Side-chain changes in a minibinder against adenylate kinase

Target, adenylate kinase: MSITIIAGVPGVGLSTLVRTARRQLTDEYQVINFGDVMLEQAAMDDQATNRAELGALERRETLRLQRRASEYVADAAREMAVLLTTHLAVRTDAGYLPGLPDDVLRELAPNQFVLVEAQLNTIQTRREQSNRAYGSTSDVTVEFEQDLNRTAGMQYASAVNVPIHLIENEGDVDEAATELINII

Starting binder, 63 residues: SKEEMFRQVFKGIIRKVDKELKKGNFDFHYFSKKKLKELFKEVLKEFGFDYGITDKDMKEKFG

In silico complex, binder last:
Amino acid sequence: MSITIIAGVPGVGLSTLVRTARRQLTDEYQVINFGDVMLEQAAMDDQATNRAELGALERRETLRLQRRASEYVADAAREMAVLLTTHLAVRTDAGYLPGLPDDVLRELAPNQFVLVEAQLNTIQTRREQSNRAYGSTSDVTVEFEQDLNRTAGMQYASAVNVPIHLIENEGDVDEAATELINII
Amino acid sequence: SKEEMFRQVFKGIIRKVDKELKKGNFDFHYFSKKKLKELFKEVLKEFGFDYGITDKDMKEKFG
């Protein structure tokens, strides 16, 4: 079955977009968040119980969890098509790590990528309305993070020779969801 | 302006990251906070910017 990777920075409205699109789809899809799978694996090994602790892990442990998460997603995709939500550059206490290292990317073998982006003011407004857990992140740093995510996505899609699409999620989630439905 | 300078320097960092990714270099060390600060200084020098960048400025951008 297919795996569609759908990625954007926190505050782009990714979760709402994907849920809205899923409600309108006629085929069966699983929505899986890659970070949630990683956290579940980490909790089973007593390594982390929340996202902050996950971000504090050593890079080798992060890679191991990414590998286990990719195996879980690939297994799930054998039974039903997967809409996989993730970040293509992962912010951690040590800095930014690849969201899909080469062996993780190869295990997932995605059929396509969808980048979800928004303007900086839209992202900041959504972050303020939902939760201020992001800390003080300047507009320039958010722009950098979105640029890094896009750059990584272009390279990942090229590496596995699949299409990559862009959706601008600026205001009307129904319009963005229609675009997503037409892609998947 | 100082904000525009930061924007241009970050864009320079993105170009360097893209170049390394195209070579297949997915080394985690390229993305560390230490490495990002080094890249920032390198790109700043390449652009010839002579601005007074403070520790506060760096904390606001990099945490």
């Amino acid at each position: 079955m297919s795996i569609t990777i759908i990625a954007g920075v926190p505050g782009v409205g990714l979760s709402t977009l994907v849920r809205t699109a899923r409600r309108q789809l006629t085929d069966e899809y699983q929505v899986i968040n890659f970070g949630d799978v990683m956290l579940e694996q980490a909790a089973m090994d007593d390594q982390a119980t929340n996202r902050a602790e996950l971000g504090a892990l050593e890079r080798r442990e992060t890679l191991r969890l990414q590998r286990r998460a990719s195996e879980y997603v690939a297994d799930a995709a054998r039974e039903m098509a997967v809409l996989l939500t993730t970040h293509l550059a992962v912010r951690t206490d040590a800095g930014y790590l690849p969201g899909l290292p080469d062996d993780v990317l190869r295990e997932l073998a995605p059929n396509q990528f969808v980048l979800v982006e928004a303007q900086l003011n839209t992202i900041q407004t959504r972050r303020e309305q939902s939760n201020r857990a992001y800390g003080s992140t300047s507009d320039v740093t958010v722009e950098f993070e979105q640029d890094l995510n896009r750059t990584a996505g272009m390279q990942y899609a090229s590496a596995v020779n699949v299409p990559i699409h862009l959706i601008e999620n600026e205001g009307d989630v129904d319009e963005a969801a229609t675009e997503l439905i037409n892609i998947i | 302006s100082k904000e525009e300078m930061f924007r241009q320097v970050f864009k320079g960092i993105i170009r360097k990251v893209d170049k390394e990714l195209k070579k297949g270099n997915f080394d985690f060390h390229y993305f560390s906070k230490k490495k990002l600060k080094e890249l920032f200084k390198e790109v700043l020098k390449e652009f010839g910017f002579d601005y007074g960048i403070t520790d506060k400025d760096m904390k606001e951008k990099f945490g």

The site had two parts. Binder helix 1 lay along a target helix, setting F10, I13, I14 and V17 against the nonpolar stripe of target V140, F144 and L148, while binder R7 and K11 paired with the acidic edge at target E143 and D147. The binder loop that followed ran beside a target strand, with backbone hydrogen bonds from binder F31 to target Y96 and from binder K33 to target A94. All structures and outcomes described here were computed, and none was measured.

Round 1 made two loop changes, H29L and F31L, and predicted binding rose sharply. H29 had rested against target R59, whereas L29 reached target P98, A152 and Y156, a largely nonpolar group suited to leucine. L31 kept the backbone bond to target Y96 but moved its side-chain contact from that ring to target L148. Nearby, binder F26 picked up target Q155, and binder Y30 gained target L97 and P98. Better nonpolar burial probably helped, though neither change was tested alone. The variant became the incumbent, the design on which further changes were made.

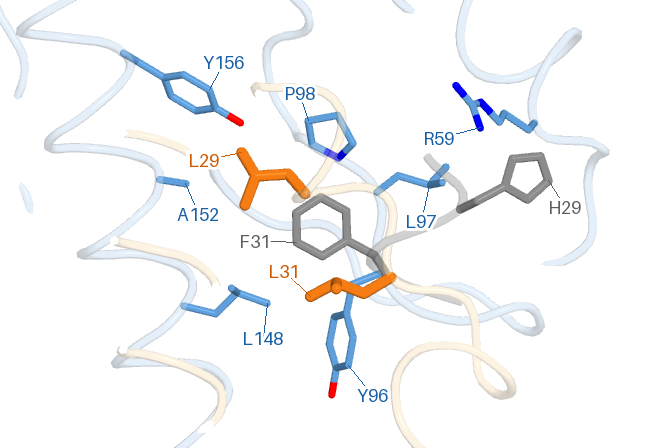
H29L and F31L near target R59, Y96, P98, L148, A152 and Y156, with old side chains gray, new ones orange and target residues blue. The close-ups each come from a single predicted structure, whose polar contacts are dashed; only those that persist from model to model count as bonds in the text.

Round 2 paired R7A in helix 1 with K33H in helix 2, giving a predicted interface about as good as the incumbent's. Alanine gave up the salt bridge to target E143 and only grazed V140. H33 lost a hydrogen bond to the target D93 backbone, kept the backbone bond to A94 and lay against A94 and G95. The losses may have been minor or offset, and the incumbent stayed.

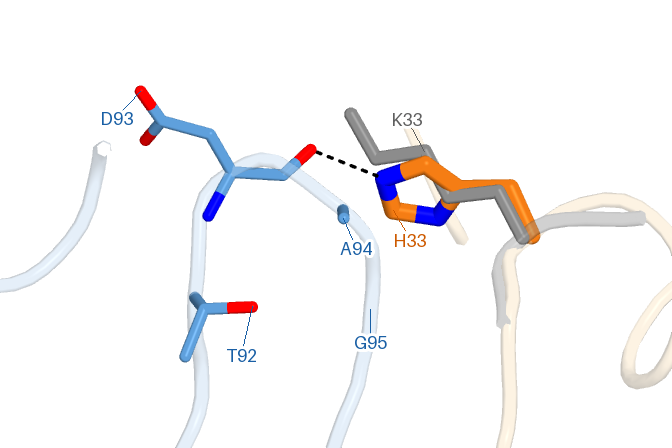
K33H beside target T92, D93, A94 and G95.

Round 3 introduced F6Y and L29K, and against the incumbent the variant ranked far lower for predicted binding. Position 6 in helix 1 only brushed target V140 with either ring. In the loop, K29 lost the leucine's contacts with target P98, A152 and Y156 and found no stable replacement. A charge at this nonpolar patch was the likelier cause, and neither change was kept.

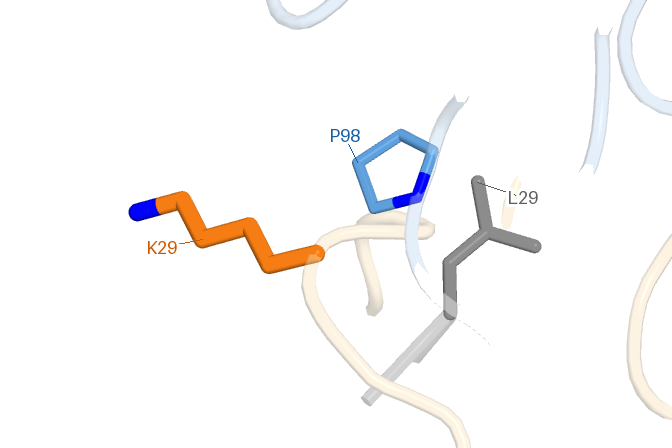
L29K near target P98, with the old binder laid onto the new pose.

Round 4, I14V with F26D, amounted to a large loss for predicted binding. In the incumbent, I14 of helix 1 sat against target F144, D147 and L148, and F26 of the loop lay on target Q155. The variant could not be placed reliably, so its contacts offered no explanation. Shortening one nonpolar side chain and replacing another with a charge may have loosened both places.

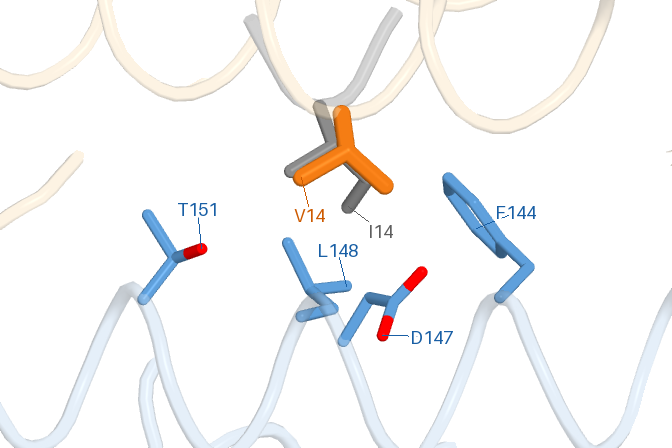
I14V near target F144, D147, L148 and T151, with the variant laid onto the earlier design's pose.

In round 5, the binder carrying L21F and K61Q was predicted to underperform the incumbent. F21 in helix 1 touched target T151 and Q155 as leucine had, and Q61 in helix 3 still hydrogen-bonded to target T141. Binder L29, however, exchanged target Y156 for L148. The larger ring may have displaced the loop, although the contacts showed no clear cause.

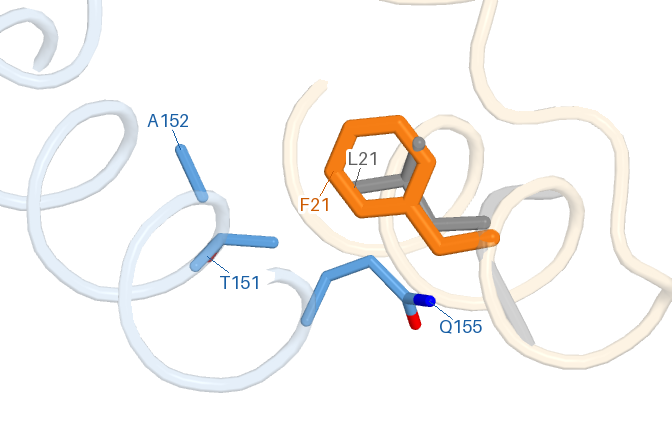
L21F beside target T151, A152 and Q155.

The round 6 variant, F26L with S32A, was dropped, with far worse predicted binding. Both positions lay in the loop, where F26 had contacted target Q155 and S32 had skimmed target A94 and G95. No dependable binding arrangement emerged. This echoed round 4 and suggested a role for the F26 ring, but both rounds included a second change.

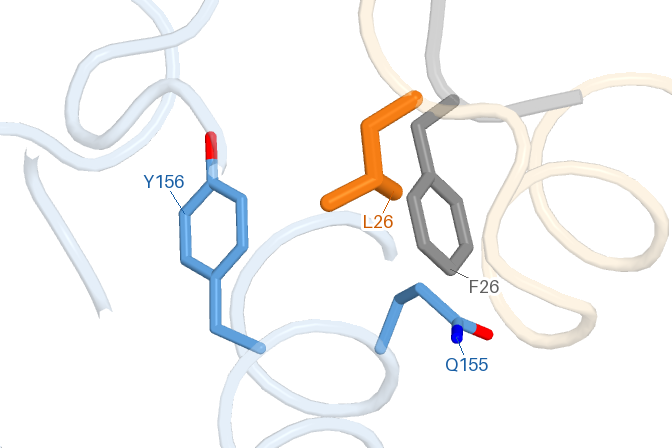
F26L near target Q155 and Y156, with the variant laid onto the earlier design's pose.

Round 7 placed K11E and I14A in helix 1, and modelled binding fell steeply. K11 had formed salt bridges with target E143 and D147, whereas E11 made no lasting contact and was presumably repelled by those acids. A14 still touched target F144 and D147 but no longer reached L148. Either change could have contributed, and both were discarded.

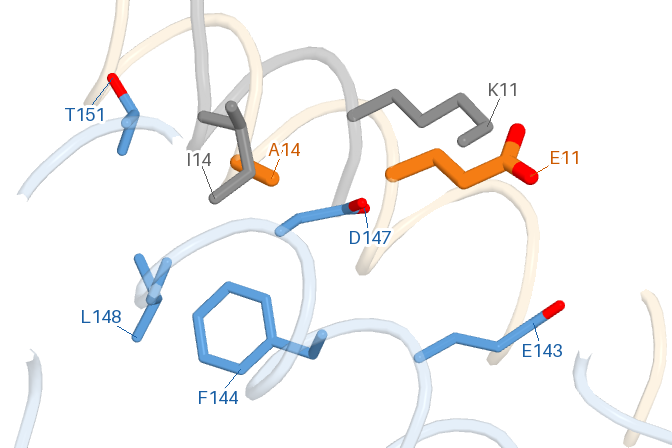
K11E and I14A near target E143, F144, D147 and L148.

Round 8 combined E3K with Y30F, and the computed interface was worse than the incumbent's. K3 in helix 1 stayed on target V140 and added a salt bridge to D139. In the loop, F30 lacked the tyrosine hydroxyl and held target R59 and L97 but not P98. Binder K61 also lost its backbone hydrogen bond to target T141. The new charge pair apparently did not make up for these losses.

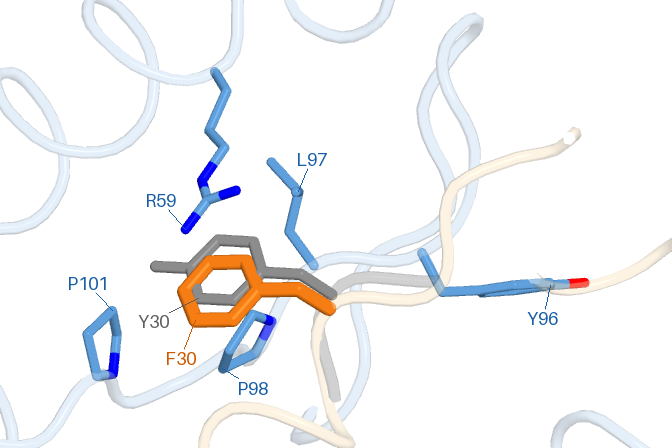
Y30F near target R59, L97 and P98.

Round 9 tested I14T and F62L, which ranked about level with the incumbent for predicted binding. The smaller, polar T14 retained target D147 but lost F144 and L148, and L62 in helix 3 gave up a marginal contact with target F144. Binder V17 gained target L148, perhaps compensating. Isoleucine at 14 thus appeared replaceable in this setting, but the incumbent stood.

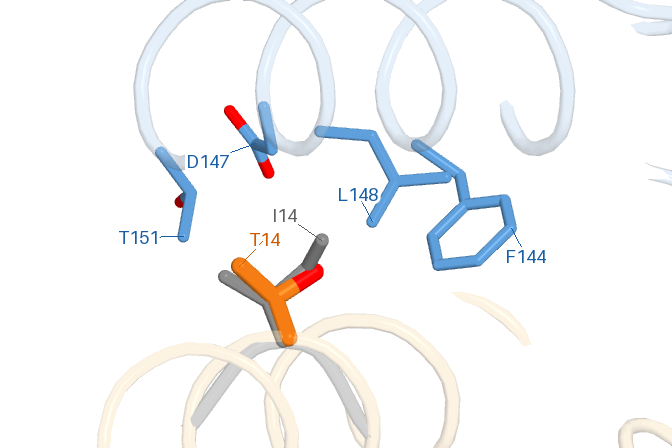
I14T near target F144, D147, L148 and T151.

Round 10, D27N with F47K, counted as a gain for predicted binding. Neither position 27 in the loop nor position 47 in helix 2 made a persistent target contact before or after. Elsewhere, binder F62 gained a backbone hydrogen bond to target R91 and settled against the rings of target Y96 and F144. The effect was probably indirect, perhaps through a shift of helix 3 or a more positive binder facing an acidic site. Both changes entered the incumbent.

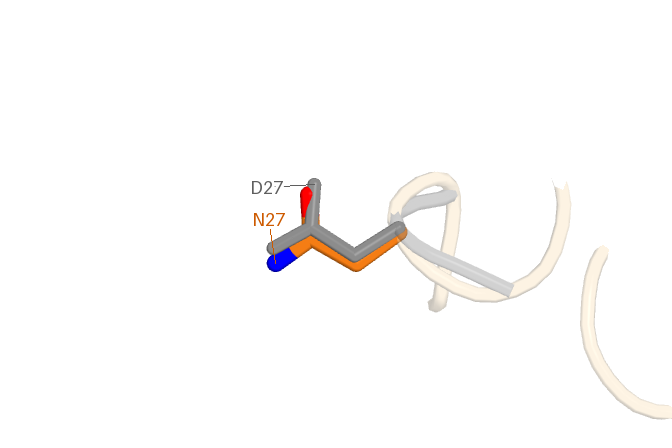
D27N, with no target residue close enough to be drawn.

In round 11, the binder bearing I14Y and Y30D fell far short of the new incumbent in predicted binding. Y14 still touched target F144, D147 and L148, but binder K11 lost its salt bridge to target D147 and binder F10 left target V140, suggesting that the bulky ring shifted helix 1. D30 formed a salt bridge with target R59 while surrendering the packing against L97 and P98, plausibly a poor trade.

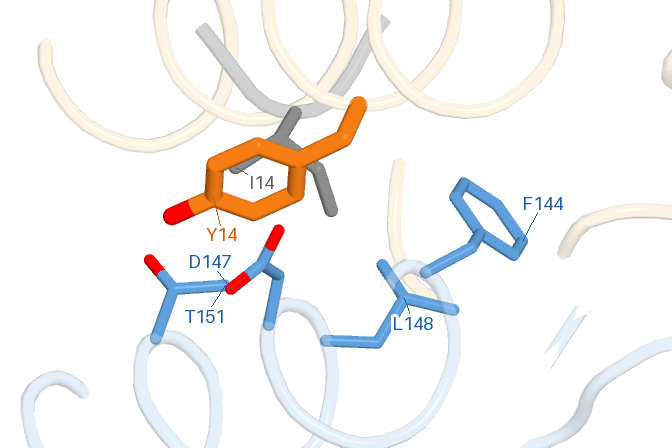
I14Y beside target F144, D147, L148 and T151.

The round 12 variant, F10N with I14V, was set aside, as it was predicted to bind less well. N10 kept target F144 but lost V140, and V14 kept target F144 and D147 but lost L148. Binder helix 3 also lost contacts with target R91, Y96 and T141. Thinner coverage of the nonpolar stripe, together with the looser helix 3, may have explained the decline.

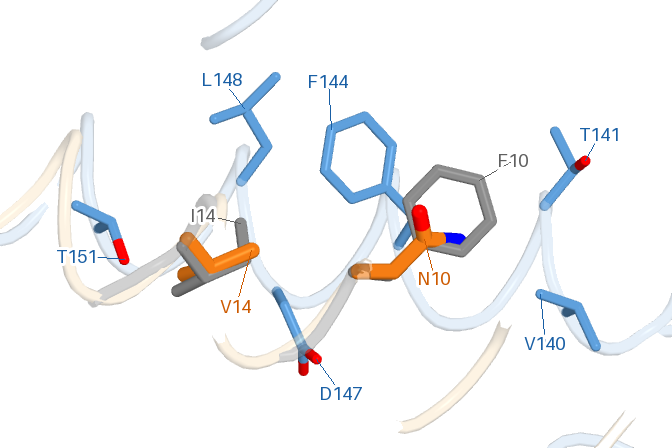
F10N and I14V near target V140, F144, D147 and L148.

Round 13 brought in F10L and K61L, and expected binding rose. L10 contacted target V140 and F144 just as phenylalanine had, and L61 preserved the backbone hydrogen bond to target T141. The unchanged contacts did not explain the gain, though they suggested that position 10 needed no aromatic ring to cover the stripe. Both changes were carried forward.

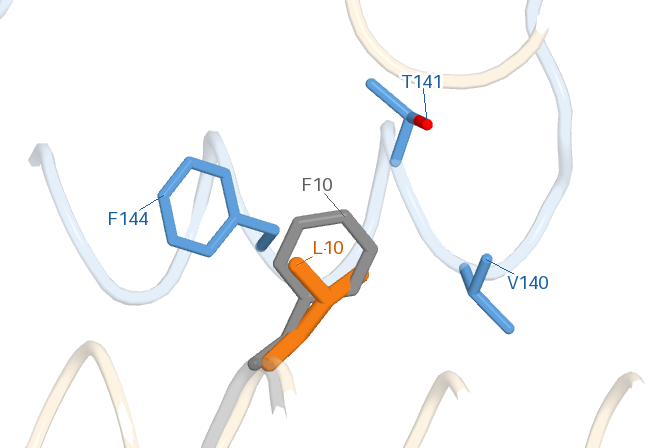
F10L beside target V140, T141 and F144.

Round 14 joined I14H to K33M, for a modelled interface poorer than the incumbent's. H14 kept the isoleucine's partners and added hydrogen bonds to target T151 and the D147 backbone, but binder K11 lost its salt bridge to target D147 and binder L21 left target Q155. M33 retained the backbone bond to target A94 but, lacking the lysine amine, lost the bond to D93. The new polar contacts seemed not to repay what was lost.

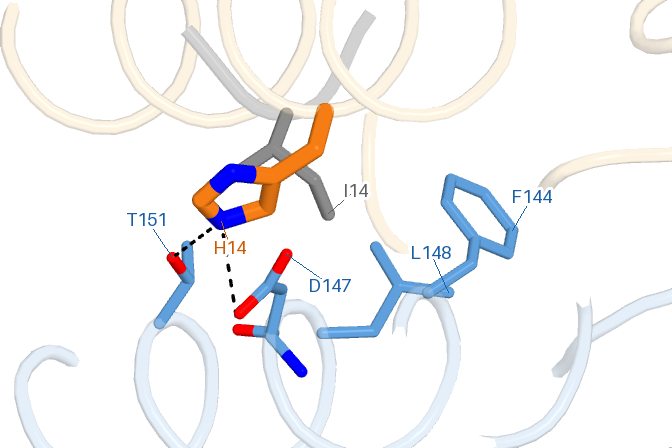
I14H near target F144, D147, L148 and T151.

Round 15 made the loop changes Y30W and S32L, and the variant ranked far below the incumbent for predicted binding. Y30 had fitted against target R59, L97 and P98, with S32 just reaching target A94 and G95. The variant's position on the target was too uncertain to assign contacts. Two larger side chains flanking binder L31 might have disrupted its pairing with the target strand.

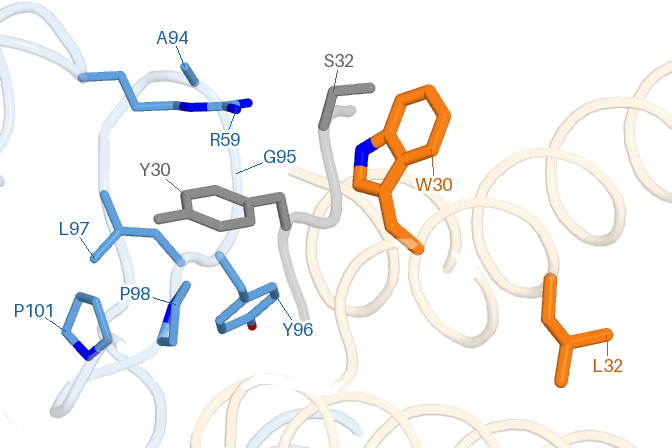
Y30W and S32L near target R59, A94, G95, L97 and P98, with the variant laid onto the earlier design's pose.

The best design overall came from round 13. It carried F10L, D27N, H29L, F31L, F47K and K61L, ranked far above the start for predicted binding, and had a confidently modelled interface.

Final binder: SKEEMFRQVLKGIIRKVDKELKKGNFNFLYLSKKKLKELFKEVLKEKGFDYGITDKDMKELFG

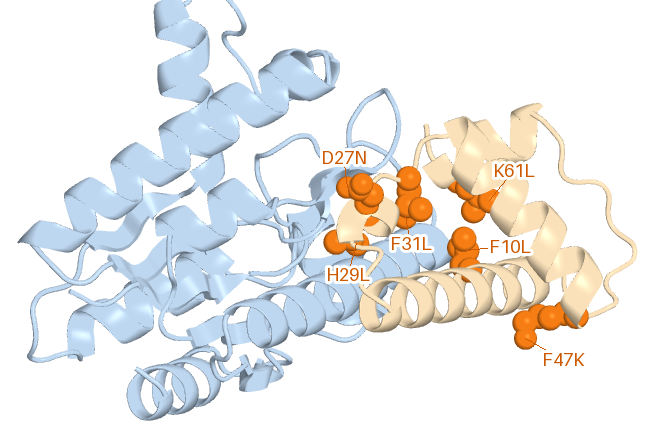
The whole final complex, with the target pale blue, the binder pale orange and side chains that differ from the start as orange spheres.

Along the target helix, the predictions favored medium-sized nonpolar side chains over V140, F144 and L148, supplied by binder L10, I13 and I14, with binder K11 facing target D147 and binder L21 on target T151 and Q155. The salt bridge from binder R7 appeared dispensable. In the binder loop, they favored F26 on target Q155, leucine at 29 against target P98, A152 and Y156, tyrosine at 30 across target R59, L97 and P98, and leucine at 31 on target L148. Backbone bonds from binder 31 and 33 to target Y96 and A94, and the ring of binder F62 against target Y96 and F144, completed the main contacts.

The predictions disfavored variants with a charge at binder 26, 29 or 30, an acid at 11, asparagine at 10, or added bulk at 21, 30 or 32. Variants with leucine at 26 or phenylalanine at 30 also ranked lower, as did every replacement at 14 except threonine. Because changes came in pairs, these single-position preferences remained inferences. In general, the predictions favored preserving nonpolar packing and existing polar pairs over adding new salt bridges or hydrogen bonds at their expense.